User: The target is a peptidase C51 domain-containing protein from Oscillatoriales, possibly just one domain of it.

Target sequence: MPANQRSIPRAFGHGKDTARVVSEMLPHKFSSATSSGLPKRGAVISFPDIGVVGGVRYGHVGIVMESRRLSNGQRQVRIMDSNGDNKGVNSRVKEHSDWINIPSSSSYGSRIYWTNPK

Starting minibinder: MRIVAIPAEAFERILGGEVPPELPGGIVRIDRVLLDGVPSALARDADGRRVFLTIDRLPDPDAERPYQVFIFPIDD

Here is the predicted structure of the unmutated complex.
């Protein structure tokens, strides 16, 4: 009966891994995970270096609303998630208005990455 | 695709294979739970269509609903 218990790792709910898991579990709907180019609207995007809770780095994950490349080459993304309304029963998403920089790939272990919808 | 925030109790119910009331209407059964790194589940709506759930910890540690569930339809 407790077969599911032995699959619970020391960490739980790691947004840093979600884009990879989606690309692996839903390969007919999502492409291989990548940090190249621009994420498309609807991509699942993982941020491995943010989201520390109780000293544990969970990362963060969202759904890409829009992406762009600035004239200087900087890539940016706007995302949605559920992080804007924690009161009562709610199913509303928050569409963030701020643009997040996607850094050029100078760090391998902390790289923002995504899986695009096919 | 849908996104919802859920309390820790609802997260624990999903891990146990139960459908908590915080999941959007139409999800009636959890078929399988996967817990390697990212808690995820294969679930079904009332019409038998499959959906895939991923569950992530939100970065706000004081939130009443600290987990985010992504709900991906598999069957069109």
């Amino acid at each position: 009966m407790p077969a599911n218990q032995r699959s619970i790792p020391r960490a739980f709910g790691h947004g840093k891994d979600t884009a990879r898991v989606v690309s692996e579990m839903l390969p007919h709907k999502f492409s291989s995970a990548t940090s190249s180019g621009l994420p498309k609207r609807g991509a699942v995007i993982s941020f491995p270096d943010i989201g520390v809770v109780g000293g544990v780095r969970y990362g963060h994950v969202g759904i890409v609303m829009e992406s762009r490349r600035l004239s200087n080459g900087q890539r940016q993304v706007r995302i949605m998630d559920s992080n804007g309304d924690n009161k009562g029963v709610n199913s509303r998403v928050k569409e963030h208005s701020d643009w997040i920089n996607i850094p050029s790939s100078s760090s391998y272990g902390s790289r923002i990455y995504w899986t695009n919808p096919k | 695709m849908r996104i919802v925030a859920i309390p820790a109790e609802a997260f624990e119910r999903i891990l146990g294979g139960e459908v908590p009331p915080e999941l959007p209407g139409g999800i009636v059964r959890i078929d399988r739970v996967l817990l390697d790194g990212v808690p995820s589940a294969l679930a079904r709506d009332a019409d038998g269509r499959r959906v895939f759930l991923t569950i992530d910890r939100l970065p706000d540690p004081d939130a009443e609903r600290p987990y985010q569930v992504f709900i991906f339809p598999i069957d069109d």

Model: All structures and binding effects described here are computed predictions, not laboratory measurements.

User: The first trial changes the binder's methionine 1 to phenylalanine. What happens?

Model: The swap is predicted to weaken binding. Met1 lies in a loop against the target's Ile63, and with phenylalanine the complex cannot be modelled reliably. A rigid ring may fit less easily than a flexible chain. The starting design remains the parent sequence.

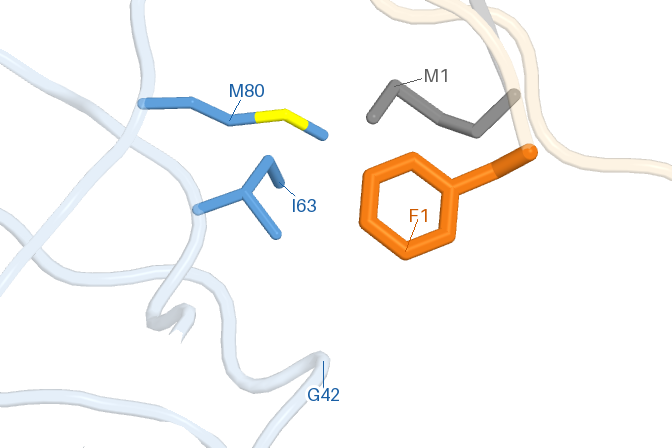
Methionine 1 to phenylalanine near target Ile63 and Met80, with the old side chain gray, the new one orange and target residues blue. Here and below, any dashes link polar atoms that lie close in one sampled model; the text goes by what most predictions agree on, which may be fewer bonds.

User: What about arginine 57 to tryptophan?

Model: The predicted effect is negative, so the swap is dropped. The binder's Arg57, on a strand, forms a backbone hydrogen bond with target Gly13 and rests against Val53 and Tyr58. Tryptophan leaves the placement uncertain, perhaps because its bulk disturbs that backbone pairing.

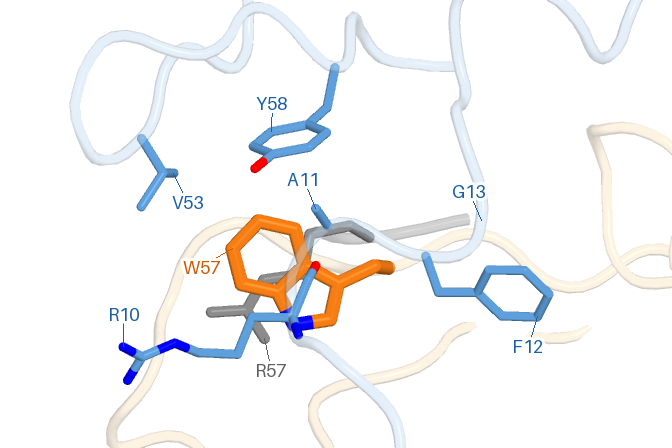
Arginine 57 to tryptophan, with target Gly13, Val53 and Tyr58.

User: And glycine 37 to serine together with leucine 58 to arginine?

Model: This pair is expected to enhance affinity. In a binder loop, Gly37 only grazed target Gly13 and His14, whereas serine makes backbone hydrogen bonds with both, leans on His14 and hydrogen-bonds to Asp17. Binder residue 58 trades contact with target Asn83 for a hydrogen bond to Ser82, and the binder's Val38 reaches target Thr18. Neither swap can be credited alone, and both enter the parent sequence.

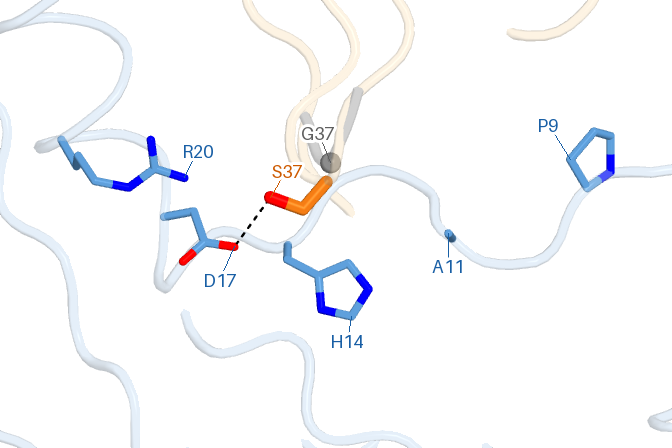
Glycine 37 to serine, with target His14 and Asp17.

User: How does phenylalanine 70 to glutamine fare?

Model: The calculation strongly disfavors it. The binder's Phe70 sits on a strand over target Val61, Gly62 and Ile63, and glutamine yields no dependable arrangement. A polar amide is probably a poor cover for this nonpolar patch, so phenylalanine stays.

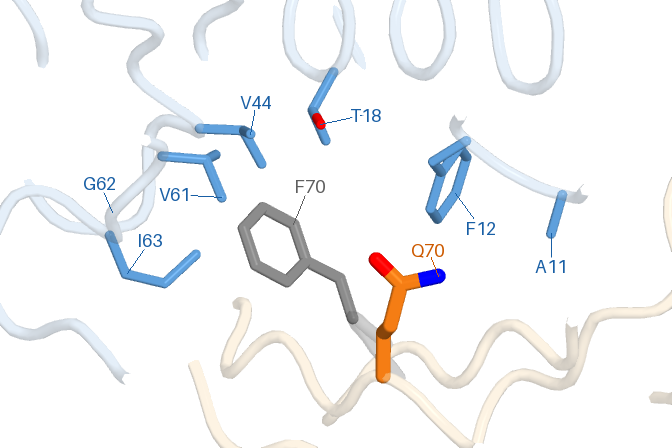
Phenylalanine 70 to glutamine, with target Val61, Gly62 and Ile63.

User: Next is isoleucine 74 to alanine.

Model: That is predicted to strengthen binding, and it joins the parent sequence. This binder loop residue gives up contact with target Leu26 and gains a backbone hydrogen bond to His28. The binder's Asp75 adds one to target Lys29, while its Leu34 and Thr54 meet target Met25 and Thr18, respectively. The smaller side chain may let the backbone settle closer.

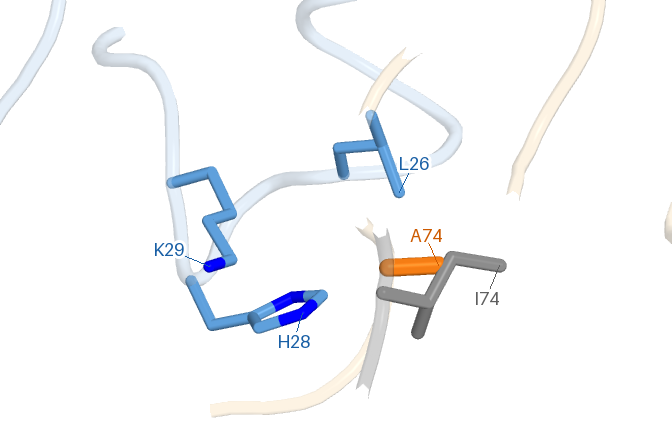
Isoleucine 74 to alanine, with target Leu26, His28 and Lys29.

User: What does phenylalanine 52 to glycine do?

Model: It is expected to reduce affinity sharply and is not kept. The binder's Phe52, on a strand, covers Val21, Met25 and Leu26 of the target. With glycine the binder sits differently, and this position merely brushes target Val52. The ring seems to act as a hydrophobic anchor.

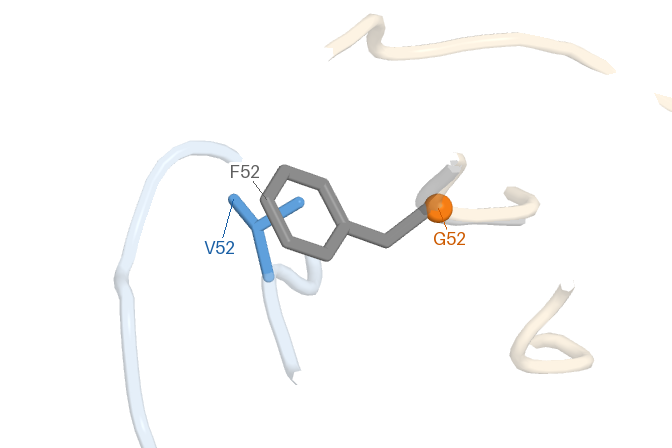
Phenylalanine 52 to glycine, with the two binder models superimposed and target Val52 drawn.

User: Suppose arginine 57 goes to tyrosine and alanine 63 to histidine.

Model: The predicted effect is strongly negative, and both are discarded. Beforehand, the binder's Arg57 engages target Gly13, Val53 and Tyr58, while its loop residue Ala63 skims target Asn86. Afterward, no trustworthy complex emerges. This echoes the tryptophan trial at 57, although the histidine could contribute.

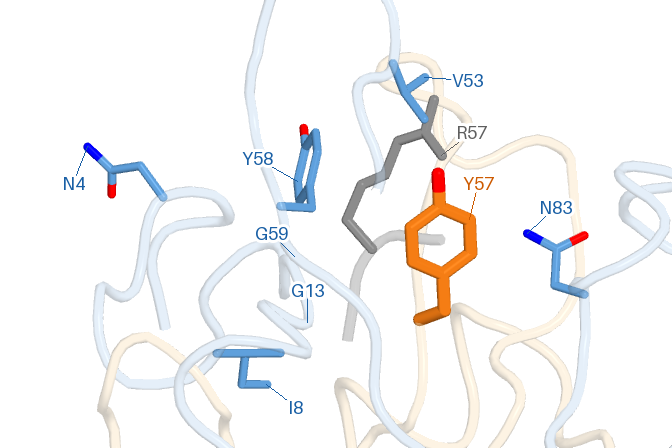
Arginine 57 to tyrosine, with target Gly13, Val53 and Tyr58.

User: How about alanine 8 to serine with phenylalanine 72 to arginine?

Model: Together they are predicted to weaken binding greatly, with no reliable docking, so neither is retained. The binder's Ala8, in a helix, has no lasting target contact, but its strand residue Phe72 nestles among target Val22, Leu26, Phe30 and Val44. A charge in that oily pocket is the likelier cause, though it is not tested alone.

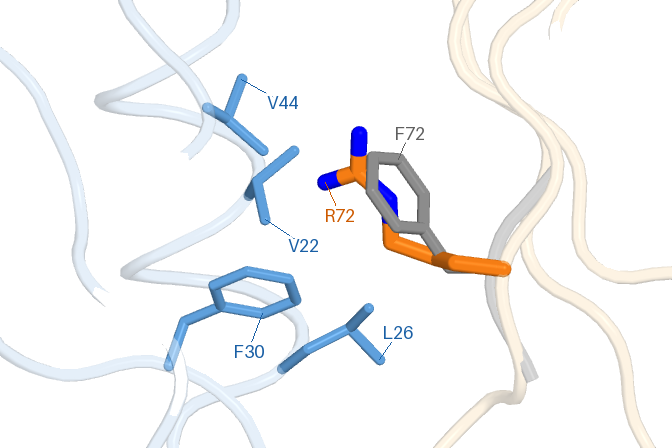
Phenylalanine 72 to arginine, overlaid on the parent pose, with target Val22, Leu26, Phe30 and Val44.

User: And isoleucine 3 to arginine plus serine 37 to glutamine?

Model: This combination is heavily disfavored by the calculation and is set aside. The binder's Ile3, on a strand, lies against target Met80, Asp81 and Ser82, and its Ser37 hydrogen-bonds to target Gly13, His14 and Asp17. The variant's position is unresolved. Either longer side chain might crowd its site.

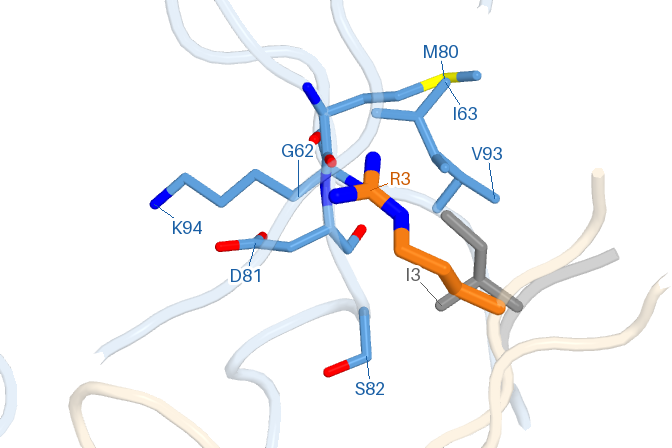
Isoleucine 3 to arginine, overlaid on the parent pose, with target Met80, Asp81 and Ser82.

User: What comes of leucine 34 to arginine?

Model: The predicted effect is positive, and the parent sequence takes it on. Both side chains lie against target Met25 from a binder strand, and the binder's Val38 now also touches target His14. Arginine's hydrocarbon stem may stand in for leucine while its charge faces water, but the contacts do not clearly explain the gain.

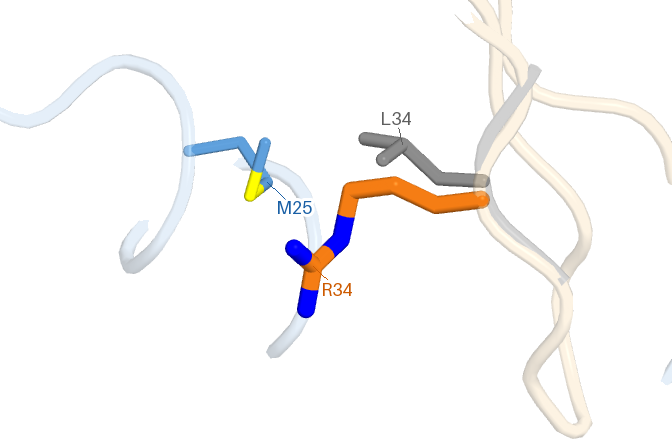
Leucine 34 to arginine, with target Met25.

User: Now phenylalanine 52 to tyrosine.

Model: Affinity is expected to drop steeply, so phenylalanine stays. Tyrosine still touches target Met25 and Leu26, and the binder's Pro39 gains target Gly13. However, the binder's Leu35 loses target Phe12, and its Val38 loses His14 and Thr18. The added hydroxyl may nudge the binder enough to loosen that loop.

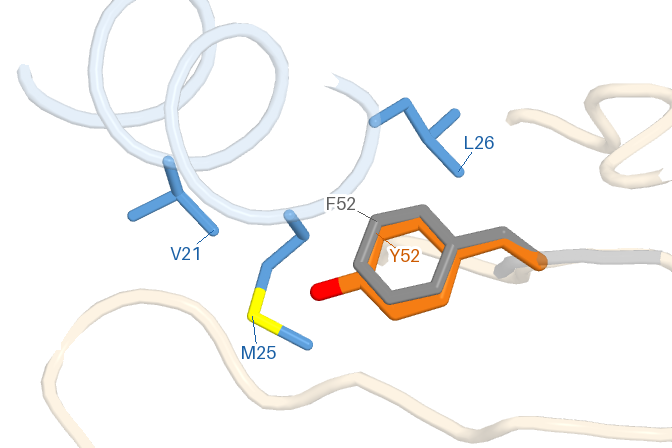
Phenylalanine 52 to tyrosine, with target Val21, Met25 and Leu26.

User: What about proline 73 to threonine?

Model: It is predicted to weaken binding substantially and is left out. On a binder strand, Pro73 hardly reaches target Lys29, whereas threonine hydrogen-bonds to it through both backbone and side chain. Yet the binder's Thr54 loses target Thr18, and its Phe70 loses target Val44. Proline's rigidity may be worth more than the new bonds.

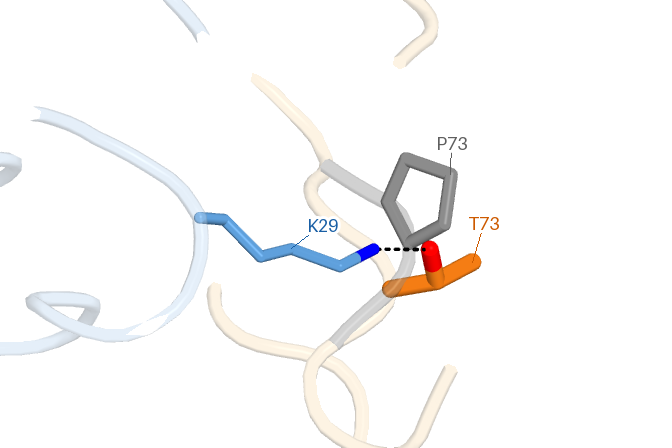
Proline 73 to threonine, with target Lys29.

User: And glutamate 9 to aspartate with phenylalanine 70 to tryptophan?

Model: The calculation disfavors these by a wide margin, and neither carries forward. Binder helix position 9 has no stable target contact either way. Tryptophan keeps target Val61, Gly62 and Ile63 but loses Val44. The binder's Ile3, Leu35 and Asp56 lose target Asp81, Phe12 and Val61, respectively, and its Asp36 approaches the like-charged target Glu24. The larger ring plausibly displaces the binder, though its effect is not isolated.

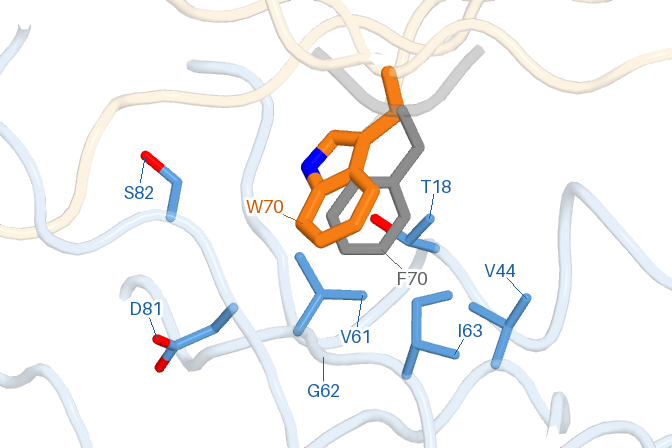
Phenylalanine 70 to tryptophan, with target Val44, Val61, Gly62 and Ile63.

User: What if leucine 35 goes to tyrosine and phenylalanine 70 to histidine?

Model: The predicted effect is severely negative, so the parent sequence stands. The binder's loop residue Leu35 had touched target Phe12, and its Phe70 had covered target Val44, Val61, Gly62 and Ile63. The variant has no credible pose. Histidine may be too polar here, like glutamine, but the tyrosine could share the blame.

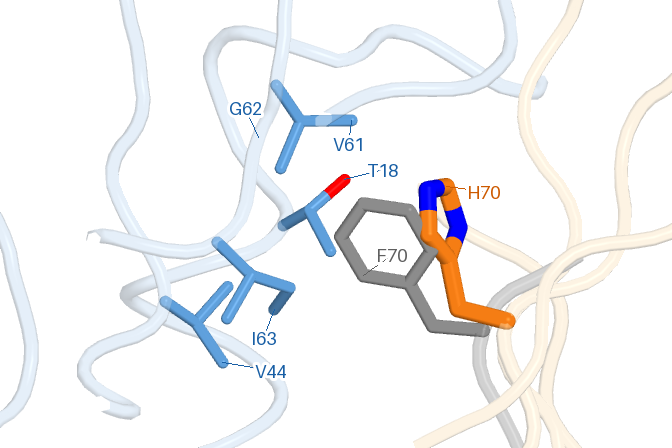
Phenylalanine 70 to histidine, with target Val44, Val61, Gly62 and Ile63.

User: How does arginine 58 to glutamate turn out?

Model: It is expected to reduce affinity markedly, and arginine remains. By now the binder's Arg58 only grazes target Val53, Ser82, Asn83 and Gly84. Glutamate hydrogen-bonds to target His60, and the binder's Pro59 gains target Gly51. But the binder's Val38 loses target His14 and Thr18, and its Arg57 loses Val53. The new bond may pull the binder out of position.

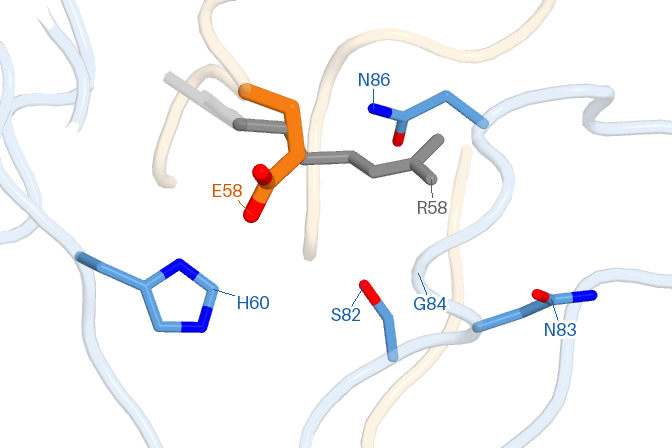
Arginine 58 to glutamate, with target His60, Ser82 and Asn83.

User: And glutamate 64 to aspartate?

Model: The predicted effect is essentially neutral, and the swap is not adopted. The binder's loop residue Glu64 just brushes target Asn86 and Lys87, and the shorter aspartate makes no consistent contact. The binder's Phe70 also slips off target Val44. Position 64 seems peripheral.

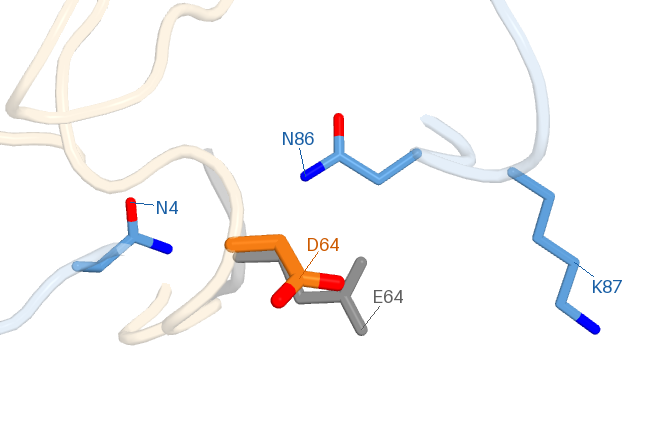
Glutamate 64 to aspartate, with target Asn86 and Lys87.

User: What about aspartate 60 to serine with glutamine 68 to leucine?

Model: They are predicted to weaken binding considerably, leaving the pose uncertain, and are dropped. The binder's loop residue Asp60 has no regular target contact. Its strand residue Gln68 hydrogen-bonds to the backbone of target Val61 and Ser82, and to Ser82's side chain. Leucine cannot make these bonds, which probably matters, though the swaps are not separated.

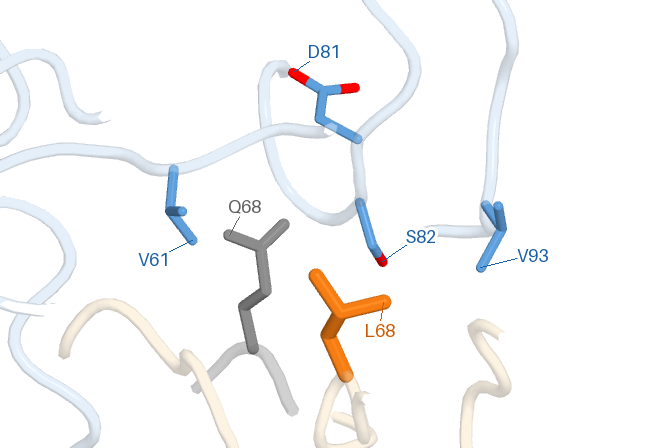
Glutamine 68 to leucine, with target Val61 and Ser82.

User: Which design is best overall?

Model: The one combining leucine 34 to arginine, glycine 37 to serine, leucine 58 to arginine and isoleucine 74 to alanine. It is predicted to bind far better than the start, with a confidently modelled interface.

Final sequence: MRIVAIPAEAFERILGGEVPPELPGGIVRIDRVRLDSVPSALARDADGRRVFLTIDRRPDPDAERPYQVFIFPADD

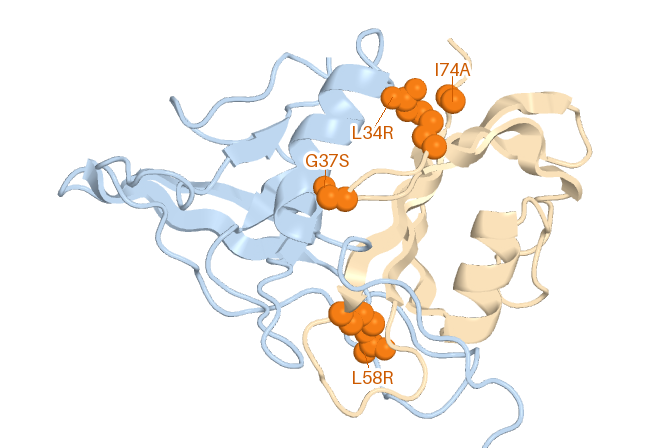
The final complex, with the target pale blue, the binder pale orange and side chains that differ from the start as orange spheres.

User: So what does this target want from a binder?

Model: The predictions favor phenylalanines at binder positions 52, 70 and 72, covering the target's nonpolar surface around Met25, Leu26, Phe30, Val44 and Val61 to Ile63. Methionine at 1 and isoleucine at 3 extend that cover.

Around this core, they favor hydrogen bonds from the binder's Ser37 and Arg57 to the target's Gly13 to Asp17 stretch, and from its Gln68 to target Val61 and Ser82. A small residue at binder position 74 suits backbone bonding to target His28 and Lys29, alongside proline at 73 and arginines at 34 and 58. Support for positions 3, 37, 68 and 72 comes only from paired swaps.

The calculations argue against polar, charged or resized replacements for the phenylalanines, aromatic rings at 1 or 57, glutamate at 58, and new hydrogen bonds that cost established contacts elsewhere.